# Shaping a minibinder for a copper-binding protein

The target is a periplasmic copper-binding protein from Halogeometricum, possibly a single domain of it.

Target sequence: MASRRVPDDGRITEPGEYVLTGDRGIRGASPPSDAMIRIVSDGVTLDGRGHAVVGNGISDTTAIAADGESVLSDVVVENVAVEAWEVGLSLQSVDRATIRGVEATGNSYGLLLEGVAAPRLTNCAIRENLVGVSVDAASPPASAFDPRRDNDVSNNRLADVHREDDC

The starting minibinder has 75 residues and meets the target through two helices.

Starting sequence: MSEREILEEVLENLKKKKAKIDELEENGADPEEIEKLKKKMERRLEGFLKIMKKRNFDPDIIEEYYEKMLKILES

In silico complex, binder last:
């Protein structure tokens, strides 16, 4: 299947492989209050091709979000950097999420997982965020999913990994 | 980075989020979207405070900054 360019408005509404053809920043896609790139379909592969999605330092914004009206399945996010957002990569109600080769730096949350089933996180570098990886109680427990396995999750100011059910 | 520096960062981020929401509201953004943003802002703040308590930040310092954060939310 031929790859498609991520749309200018950042909304991915159909299954397929999508690529970035250059860096994206807030000035280039001025969404009022939401994600720079938003995946709202099953069966999406987003391949950043080594490009970066760069925020403005701390607004209430997200670089890449995957969430829909119902559970999304088979979502892949790979080979992309997310820098200087409130949330670098946000996954909500996703089954079989694959996250590989993602670099998250300078965010409040590097990676935020809410109700994610069967996540696979590999070859990611999640560093210098306030919270590196946050995993809610509806996502798999530590015995089934450890973000530090096969990844560099380090030097995050408040926590490298936070799990809501640990309080 | 000290506990106060982390709390200052969270406070400054809260100020920026509130200012953006106020700007959108003044410019006529959808009230349902505004409410969604306000709830997200509050949820994120609660999350950071829970993490700080779990990491044993000094409760007196947390309380000091929480009072500042409430003023932002109420403005």
């Amino acid at each position: 299947m031929a790859s498609r360019r991520v749309p200018d408005d950042g909304r991915i509404t159909e299954p397929g492989e999508y690529v970035l053809t250059g860096d994206r920043g807030i000035r280039g896609a001025s969404p009022p209050s939401d994600a720079m790139i938003r995946i709202v379909s099953d069966g999406v592969t987003l391949d950043g091709r080594g490009h970066a999605v760069v925020g403005n330092g701390i607004s209430d914004t997200t670089a890449i979000a995957a969430d829909g009206e119902s559970v999304l399945s088979d979502v892949v996010v790979e080979n992309v950097a997310v820098e200087a957002w409130e949330v670098g990569l946000s996954l909500q109600s996703v089954d079989r999420a694959t996250i590989r080769g993602v670099e998250a730096t300078g965010n409040s949350y590097g990676l935020l997982l809410e109700g994610v089933a069967a996540p696979r996180l590999t070859n990611c570098a999640i560093r210098e965020n306030l919270v590196g990886v946050s995993v809610d109680a509806a996502s798999p427990p530590a015995s089934a999913f450890d973000p530090r396995r096969d990844n560099d999750v380090s030097n995050n100011r408040l926590a490298d990994v936070h799990r809501e059910d640990d309080c | 980075m000290s506990e106060r520096e982390i709390l200052e960062e969270v406070l400054e981020n809260l100020k920026k989020k509130k200012a953006k929401i106020d700007e959108l509201e003044e410019n006529g953004a959808d009230p349902e979207e505004i409410e969604k943003l306000k709830k997200k802002m509050e949820r994120r703040l609660e999350g950071f405070l829970k993490i700080m308590k779990k990491r044993n930040f000094d409760p007196d310092i947390i309380e000091e900054y929480y009072e500042k954060m409430l003023k932002i939310l109420e403005s």

The site consists mostly of target loops. It includes acidic Asp60 and Glu86, a hydrophobic patch of Tyr109, Leu130, Val131 and Leu158, and an edge bearing Arg157, His162 and Asp165. All structures and binding changes here are computed predictions, not observations. Each step mutates the template, the best design so far, and is compared with it.

## Helix 2 and the hydrophobic patch

Step 1 changes the binder's arginine 44 to glutamine, phenylalanine 48 to leucine and methionine 52 to serine. Predicted affinity is essentially unchanged, and the template stays. The salt bridge from position 44 to target Glu86 disappears, and Leu48 leaves target Tyr109, Leu130 and Val131 for Leu158. New polar contacts, including a salt bridge from binder Arg43 to target Glu164, may compensate.

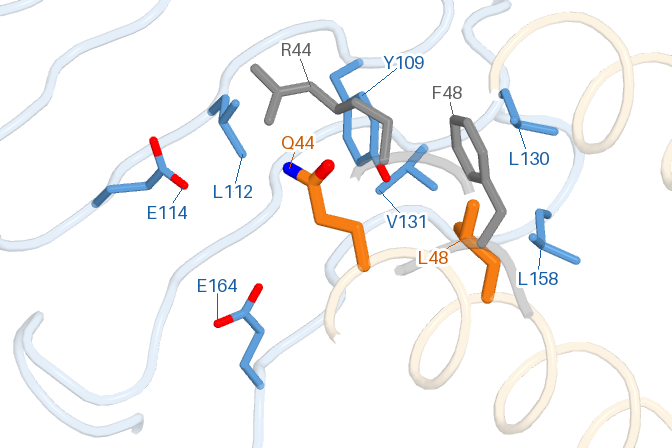
Phenylalanine 48 to leucine and arginine 44 to glutamine near target Tyr109, Leu130 and Leu158, with old side chains gray, new ones orange and target residues blue. The close-ups each come from a single predicted structure, whose polar contacts are dashed; the text goes by what most predictions agree on, which may be fewer bonds.

Step 2, lysine 20 to tyrosine with isoleucine 51 to threonine, is predicted to diminish binding sharply and is discarded. Binder Ile51 rests against target Leu158 and His162, and threonine offers less nonpolar surface. The variant has no reliable pose, however, so contacts cannot explain the loss.

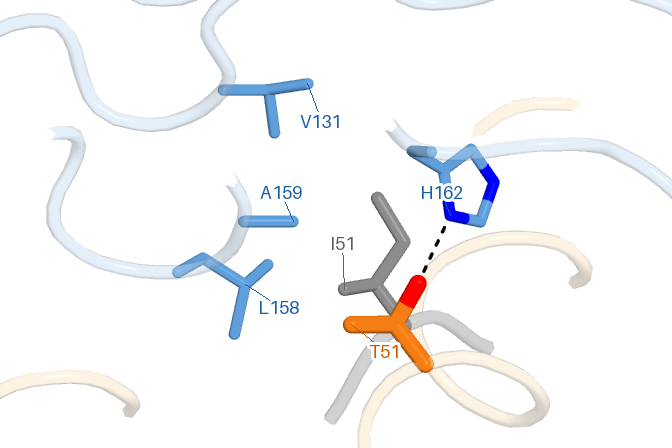
Isoleucine 51 to threonine beside target Val131, Leu158 and His162.

## Contacts along both helices

Step 3 combines isoleucine 6 to valine, lysine 20 to tyrosine and leucine 37 to lysine. The modelled interface improves greatly, and this becomes the template. Val6 settles against target Arg157 and Leu158, which isoleucine only grazed. Tyr20 lies on target Ala29, Ser30 and Ile58 and hydrogen-bonds to the Ser30 backbone, whereas lysine merely brushed Pro32. Lys37 trades a contact with target Ser33 for a salt bridge to Asp60. Any of these could contribute.

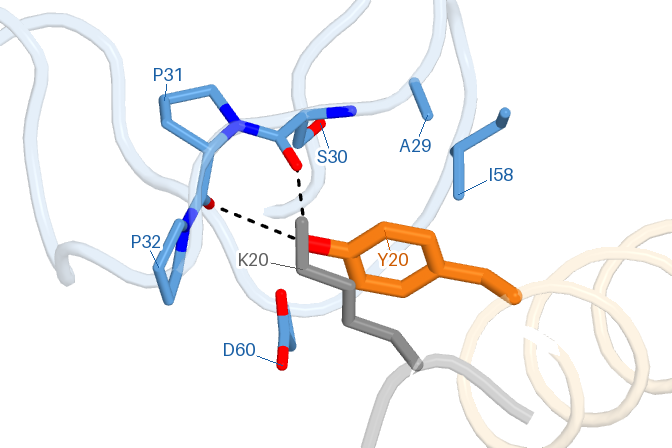
Lysine 20 to tyrosine near target Ala29, Ser30 and Ile58.

In step 4, leucine 45 to isoleucine and isoleucine 51 to threonine are predicted to destabilize the complex severely, so neither is kept. No dependable pose emerges. Binder Leu45 has no lasting target contact, but a β-branched replacement could disturb its helix, leaving the cause uncertain.

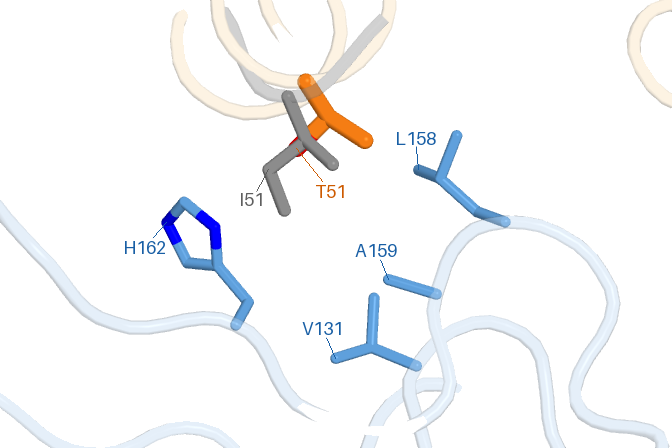
Isoleucine 51 to threonine, laid onto the template's pose near target Leu158 and His162.

Step 5 mutates lysine 17 to arginine, phenylalanine 48 to tyrosine and arginine 55 to glutamine. Predicted affinity is higher, and all three enter the template. Lys17 touched target Ser59, whereas arginine spans Ile58, Ser59, Asp60 and Glu86 and hydrogen-bonds to the Ile58 backbone. Its broad, positive guanidinium group plausibly suits this acidic region. Tyr48 retains target Tyr109 and Leu158 but releases Leu130 and Val131, while Gln55 keeps the contact with target Ala159.

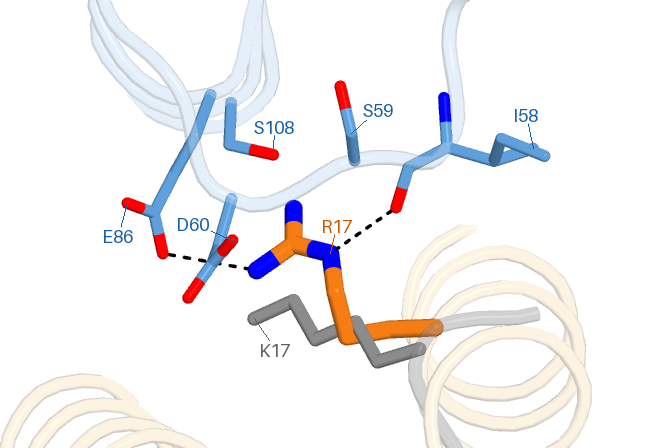
Lysine 17 to arginine beside target Ile58, Ser59, Asp60 and Glu86.

## The charged contacts and their neighbors

Step 6 introduces lysine 37 to histidine, arginine 44 to asparagine and phenylalanine 57 to lysine. These are expected to reduce affinity greatly and are dropped. Salt bridges from binder positions 37 and 44 to target Asp60 and Glu86 become hydrogen bonds, which probably complement the charges less well. Lys57 loses a faint contact with target Leu158.

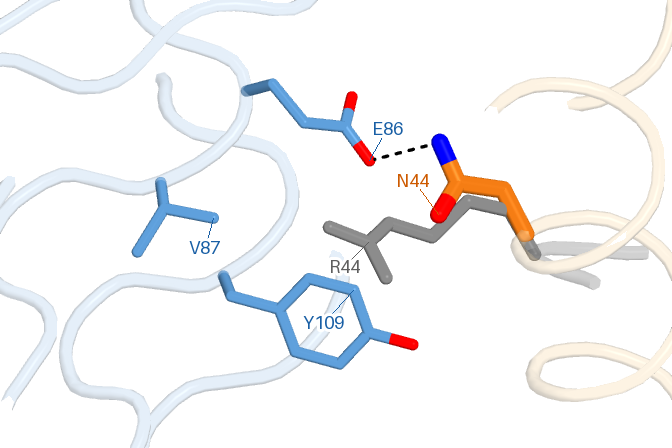
Arginine 44 to asparagine near target Glu86 and Tyr109.

With valine 10 to isoleucine and lysine 54 to alanine in step 7, the modelled interface deteriorates markedly, and the template stands. Lys54 forms a salt bridge with target Asp165 and a hydrogen bond to the Arg163 backbone, and alanine can supply neither. Position 10 also shifts from target Leu158 to Leu130, so the lysine may not account for everything.

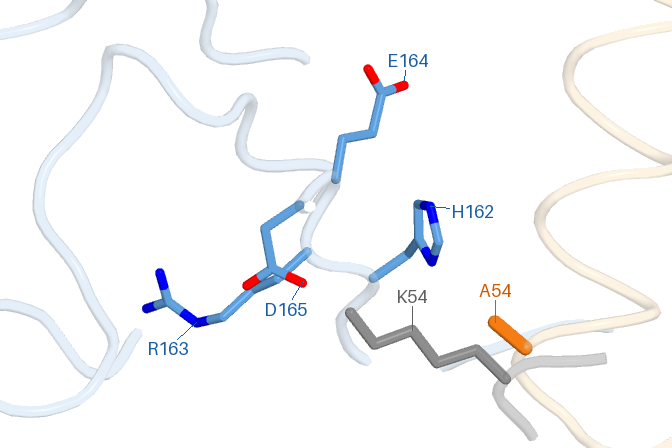
Lysine 54 to alanine beside target His162, Arg163 and Asp165.

Step 8 makes leucine 7 to glutamate, arginine 17 to methionine and lysine 37 to arginine. Predicted affinity is lower, and the variant is set aside. Arg37 preserves the salt bridge to target Asp60. Met17 still touches target Asp60 and Glu86 but cannot donate the hydrogen bond to Ile58, a likely cost. Glu7 gives up a marginal contact with target Leu158.

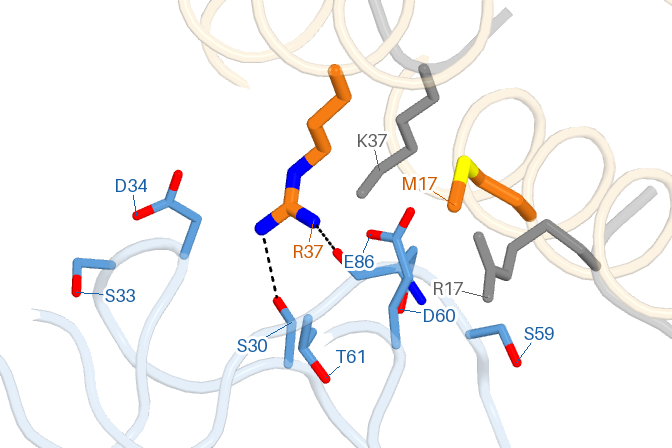
Arginine 17 to methionine and lysine 37 to arginine around target Asp60 and Glu86.

In step 9, valine 10 to alanine, arginine 44 to leucine and tyrosine 48 to phenylalanine are predicted to diminish binding drastically and are rejected. The mutations shrink a side chain resting on target Leu158, remove a charge paired with Glu86 and delete a hydroxyl. Without a trustworthy pose, their effects remain unresolved.

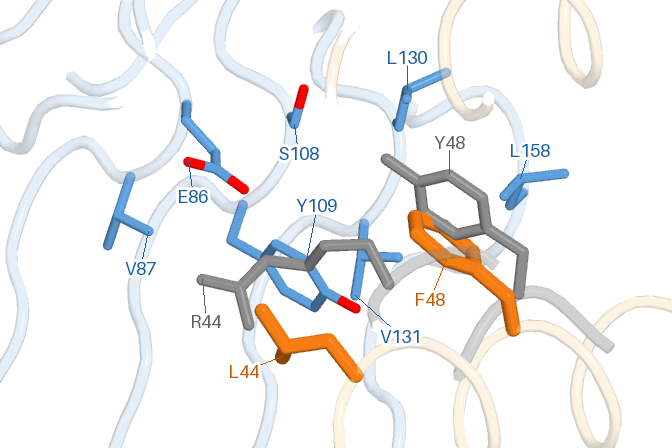
Tyrosine 48 to phenylalanine and arginine 44 to leucine near target Glu86, Tyr109 and Leu158.

Step 10 brings leucine 7 to phenylalanine, lysine 37 to asparagine and phenylalanine 57 to tyrosine. Expected affinity falls steeply, so the template is retained. Short, neutral Asn37 scarcely reaches target Asp60, and the salt bridge is gone. Phe7 finds no stable partner, and Tyr57's closer contact with target Leu158 appears insufficient to compensate.

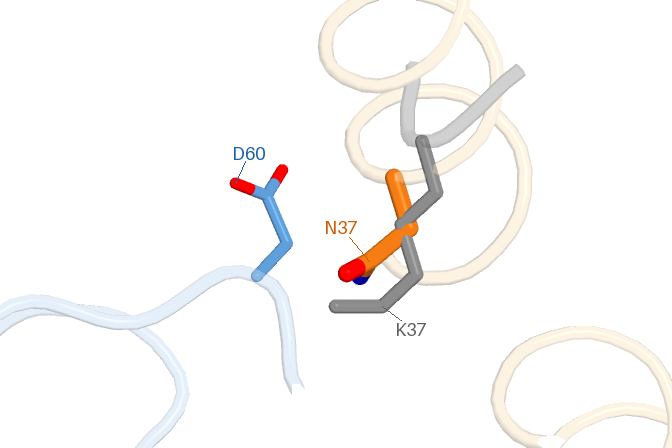
Lysine 37 to asparagine beside target Asp60.

## Around target Arg157 and Leu158

Step 11 changes glutamate 9 to aspartate, lysine 40 to glutamine and isoleucine 51 to glutamine. The set is predicted to destabilize the complex strongly and is abandoned. In the template, Glu9 pairs with target Arg157, Lys40 with Asp60 and Glu86, and Ile51 covers Val131, Leu158 and His162. All these interactions are at risk, but no credible pose shows which matters.

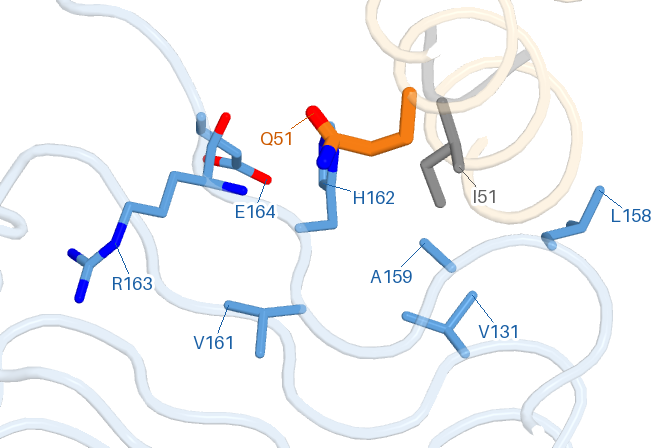
Isoleucine 51 to glutamine, laid onto the template's pose near target Val131, Leu158 and His162.

Isoleucine 51 to aspartate and phenylalanine 57 to aspartate, in step 12, give much lower predicted affinity and are not kept. Asp51 hydrogen-bonds to target His162 but loses Val131, and Asp57 leaves Leu158. Placing carboxylates beside nonpolar residues probably incurs a cost for shedding water.

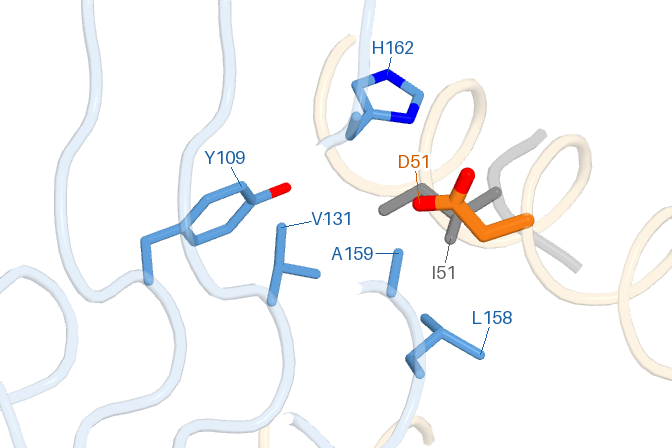
Isoleucine 51 to aspartate among target Val131, Leu158 and His162.

Step 13, methionine 1 to aspartate with phenylalanine 57 to isoleucine, is expected to reduce affinity, and the template remains. Met1 lies against target Arg157, while aspartate makes no persistent contact despite its complementary charge. Ile57 skims target Leu158 much as phenylalanine does.

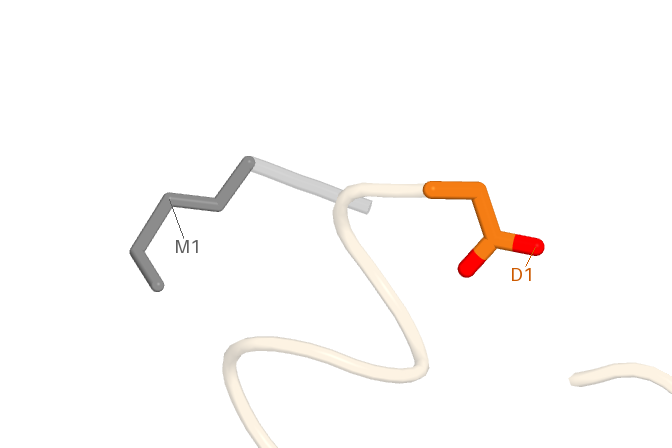
Methionine 1 to aspartate, with the old binder laid onto the new pose and no target residue close enough to draw.

## Around target Tyr109 and Leu130

Step 14 mutates arginine 44 to lysine, tyrosine 48 to glutamine and phenylalanine 57 to tyrosine. The modelled interface deteriorates, and the variant is dropped. Lys44 maintains the salt bridge to target Glu86, and Tyr57 rests on Leu158. Gln48 exchanges target Tyr109 and Leu158 for Leu130, suggesting that a polar amide covers this patch less effectively.

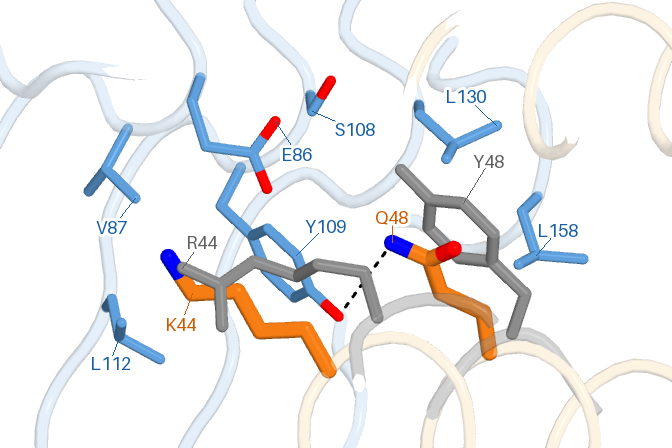
Tyrosine 48 to glutamine and arginine 44 to lysine near target Glu86, Tyr109 and Leu130.

In step 15, asparagine 13 to isoleucine and arginine 43 to aspartate are predicted to boost binding, giving a new template. Position 13 touches target Leu130 before and after, but now offers it a matching nonpolar surface. Binder Val10 also gains Leu130, and binder Phe57 settles on target Leu158. Neither residue at position 43 holds a target contact, though an indirect contribution is possible.

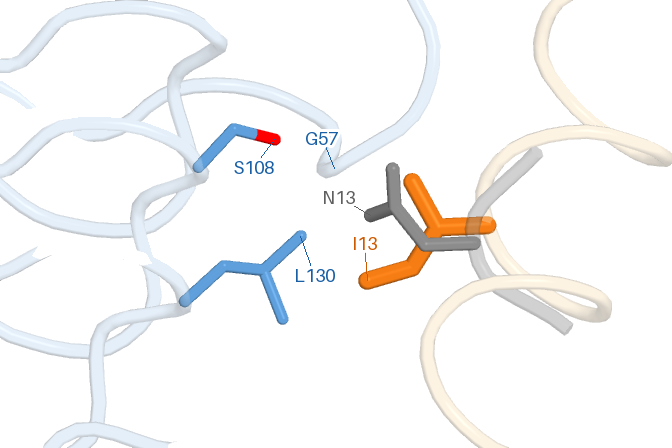
Asparagine 13 to isoleucine beside target Ser108 and Leu130.

Step 16 combines valine 6 to isoleucine, tyrosine 20 to histidine and tyrosine 48 to methionine. Predicted affinity is far lower, so none is adopted. Ile6 only grazes target Arg157 and Leu158, and His20 loses tyrosine's hold on target Ile58 and Ser59. Met48 retains target Tyr109 and Leu158 and adds Leu130, which suggests the trouble lies more in helix 1.

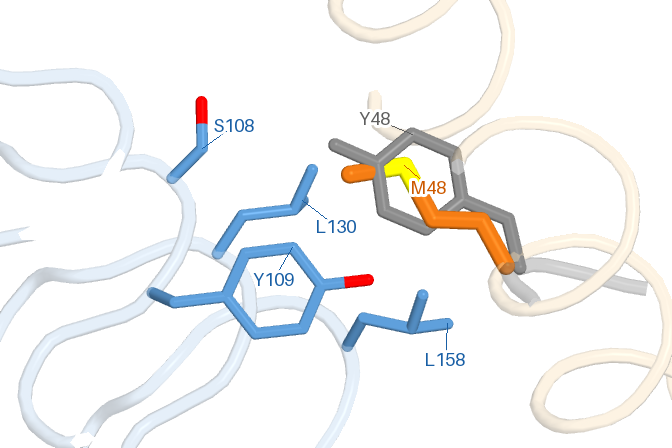
Tyrosine 48 to methionine near target Tyr109, Leu130 and Leu158.

## The His162 edge and the Ile58 loop

Glycine 47 to alanine and isoleucine 51 to threonine, in step 17, leave predicted binding about level, and the template is unchanged. Ala47 just reaches target Tyr109. Thr51 loses target Val131 but keeps Leu158 and hydrogen-bonds to His162. Threonine is thus tolerated here, unlike in steps 2 and 4, perhaps because the template and accompanying mutation differ.

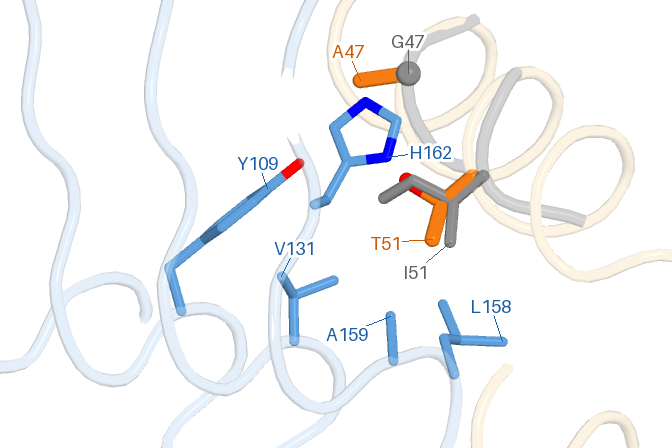
Isoleucine 51 to threonine and glycine 47 to alanine near target Tyr109, Leu158 and His162.

Step 18, arginine 17 to methionine with glutamine 55 to lysine, is expected to reduce affinity sharply and is discarded. Lys55 still meets target Ala159. Met17 forfeits arginine's hydrogen bond to target Ile58 and its salt bridge to Glu86, which it now hardly touches. Together with step 8, this implicates position 17, although neither step isolates it.

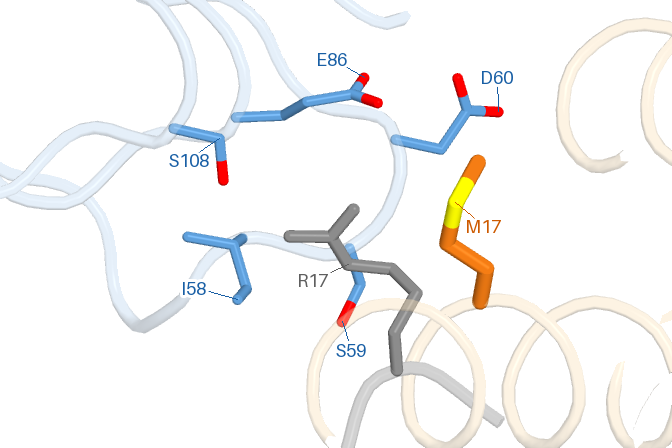
Arginine 17 to methionine beside target Ile58, Asp60 and Glu86.

## What the target asks of a binder

The best design comes from step 15 and carries the mutations of steps 3, 5 and 15. Its interface is confidently modelled, and its predicted affinity is far higher than at the start.

Final sequence: MSEREVLEEVLEILKKRKAYIDELEENGADPEEIEKKKKKMEDRLEGYLKIMKKQNFDPDIIEEYYEKMLKILES

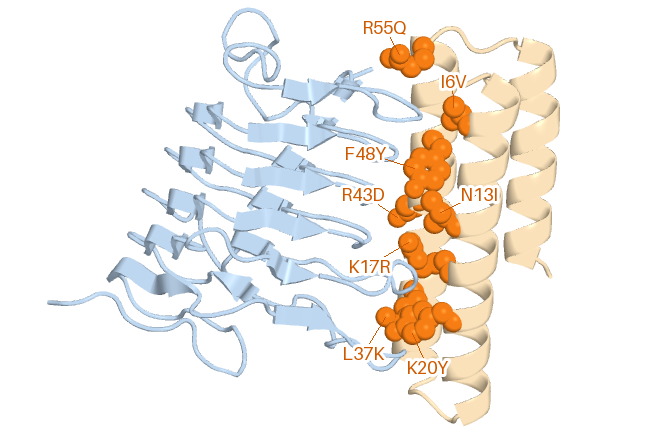
The final complex, with the target pale blue, the binder pale orange and side chains that differ from the start as orange spheres.

Because mutations always come in groups, preferences at single positions are inferences. The predictions favor long, positive side chains facing the target's acids: binder Arg17, Lys37, Lys40 and Arg44 around Asp60 and Glu86, and Lys54 at Asp165. Arg17 also reaches the target's Ile58 backbone, while binder Tyr20 covers Ile58 and Ser59.

On the target's hydrophobic patch, they favor aliphatic binder residues Val6, Val10, Ile13 and Ile51, with aromatic Tyr48 and Phe57. Binder Met1 and Glu9 hold target Arg157.

The changes to avoid are those that recur in designs with lower predicted affinity: neutral residues at binder positions 17 and 37, charges at 57 beside target Leu158, and polar residues at 51, where threonine is tolerated in only one setting.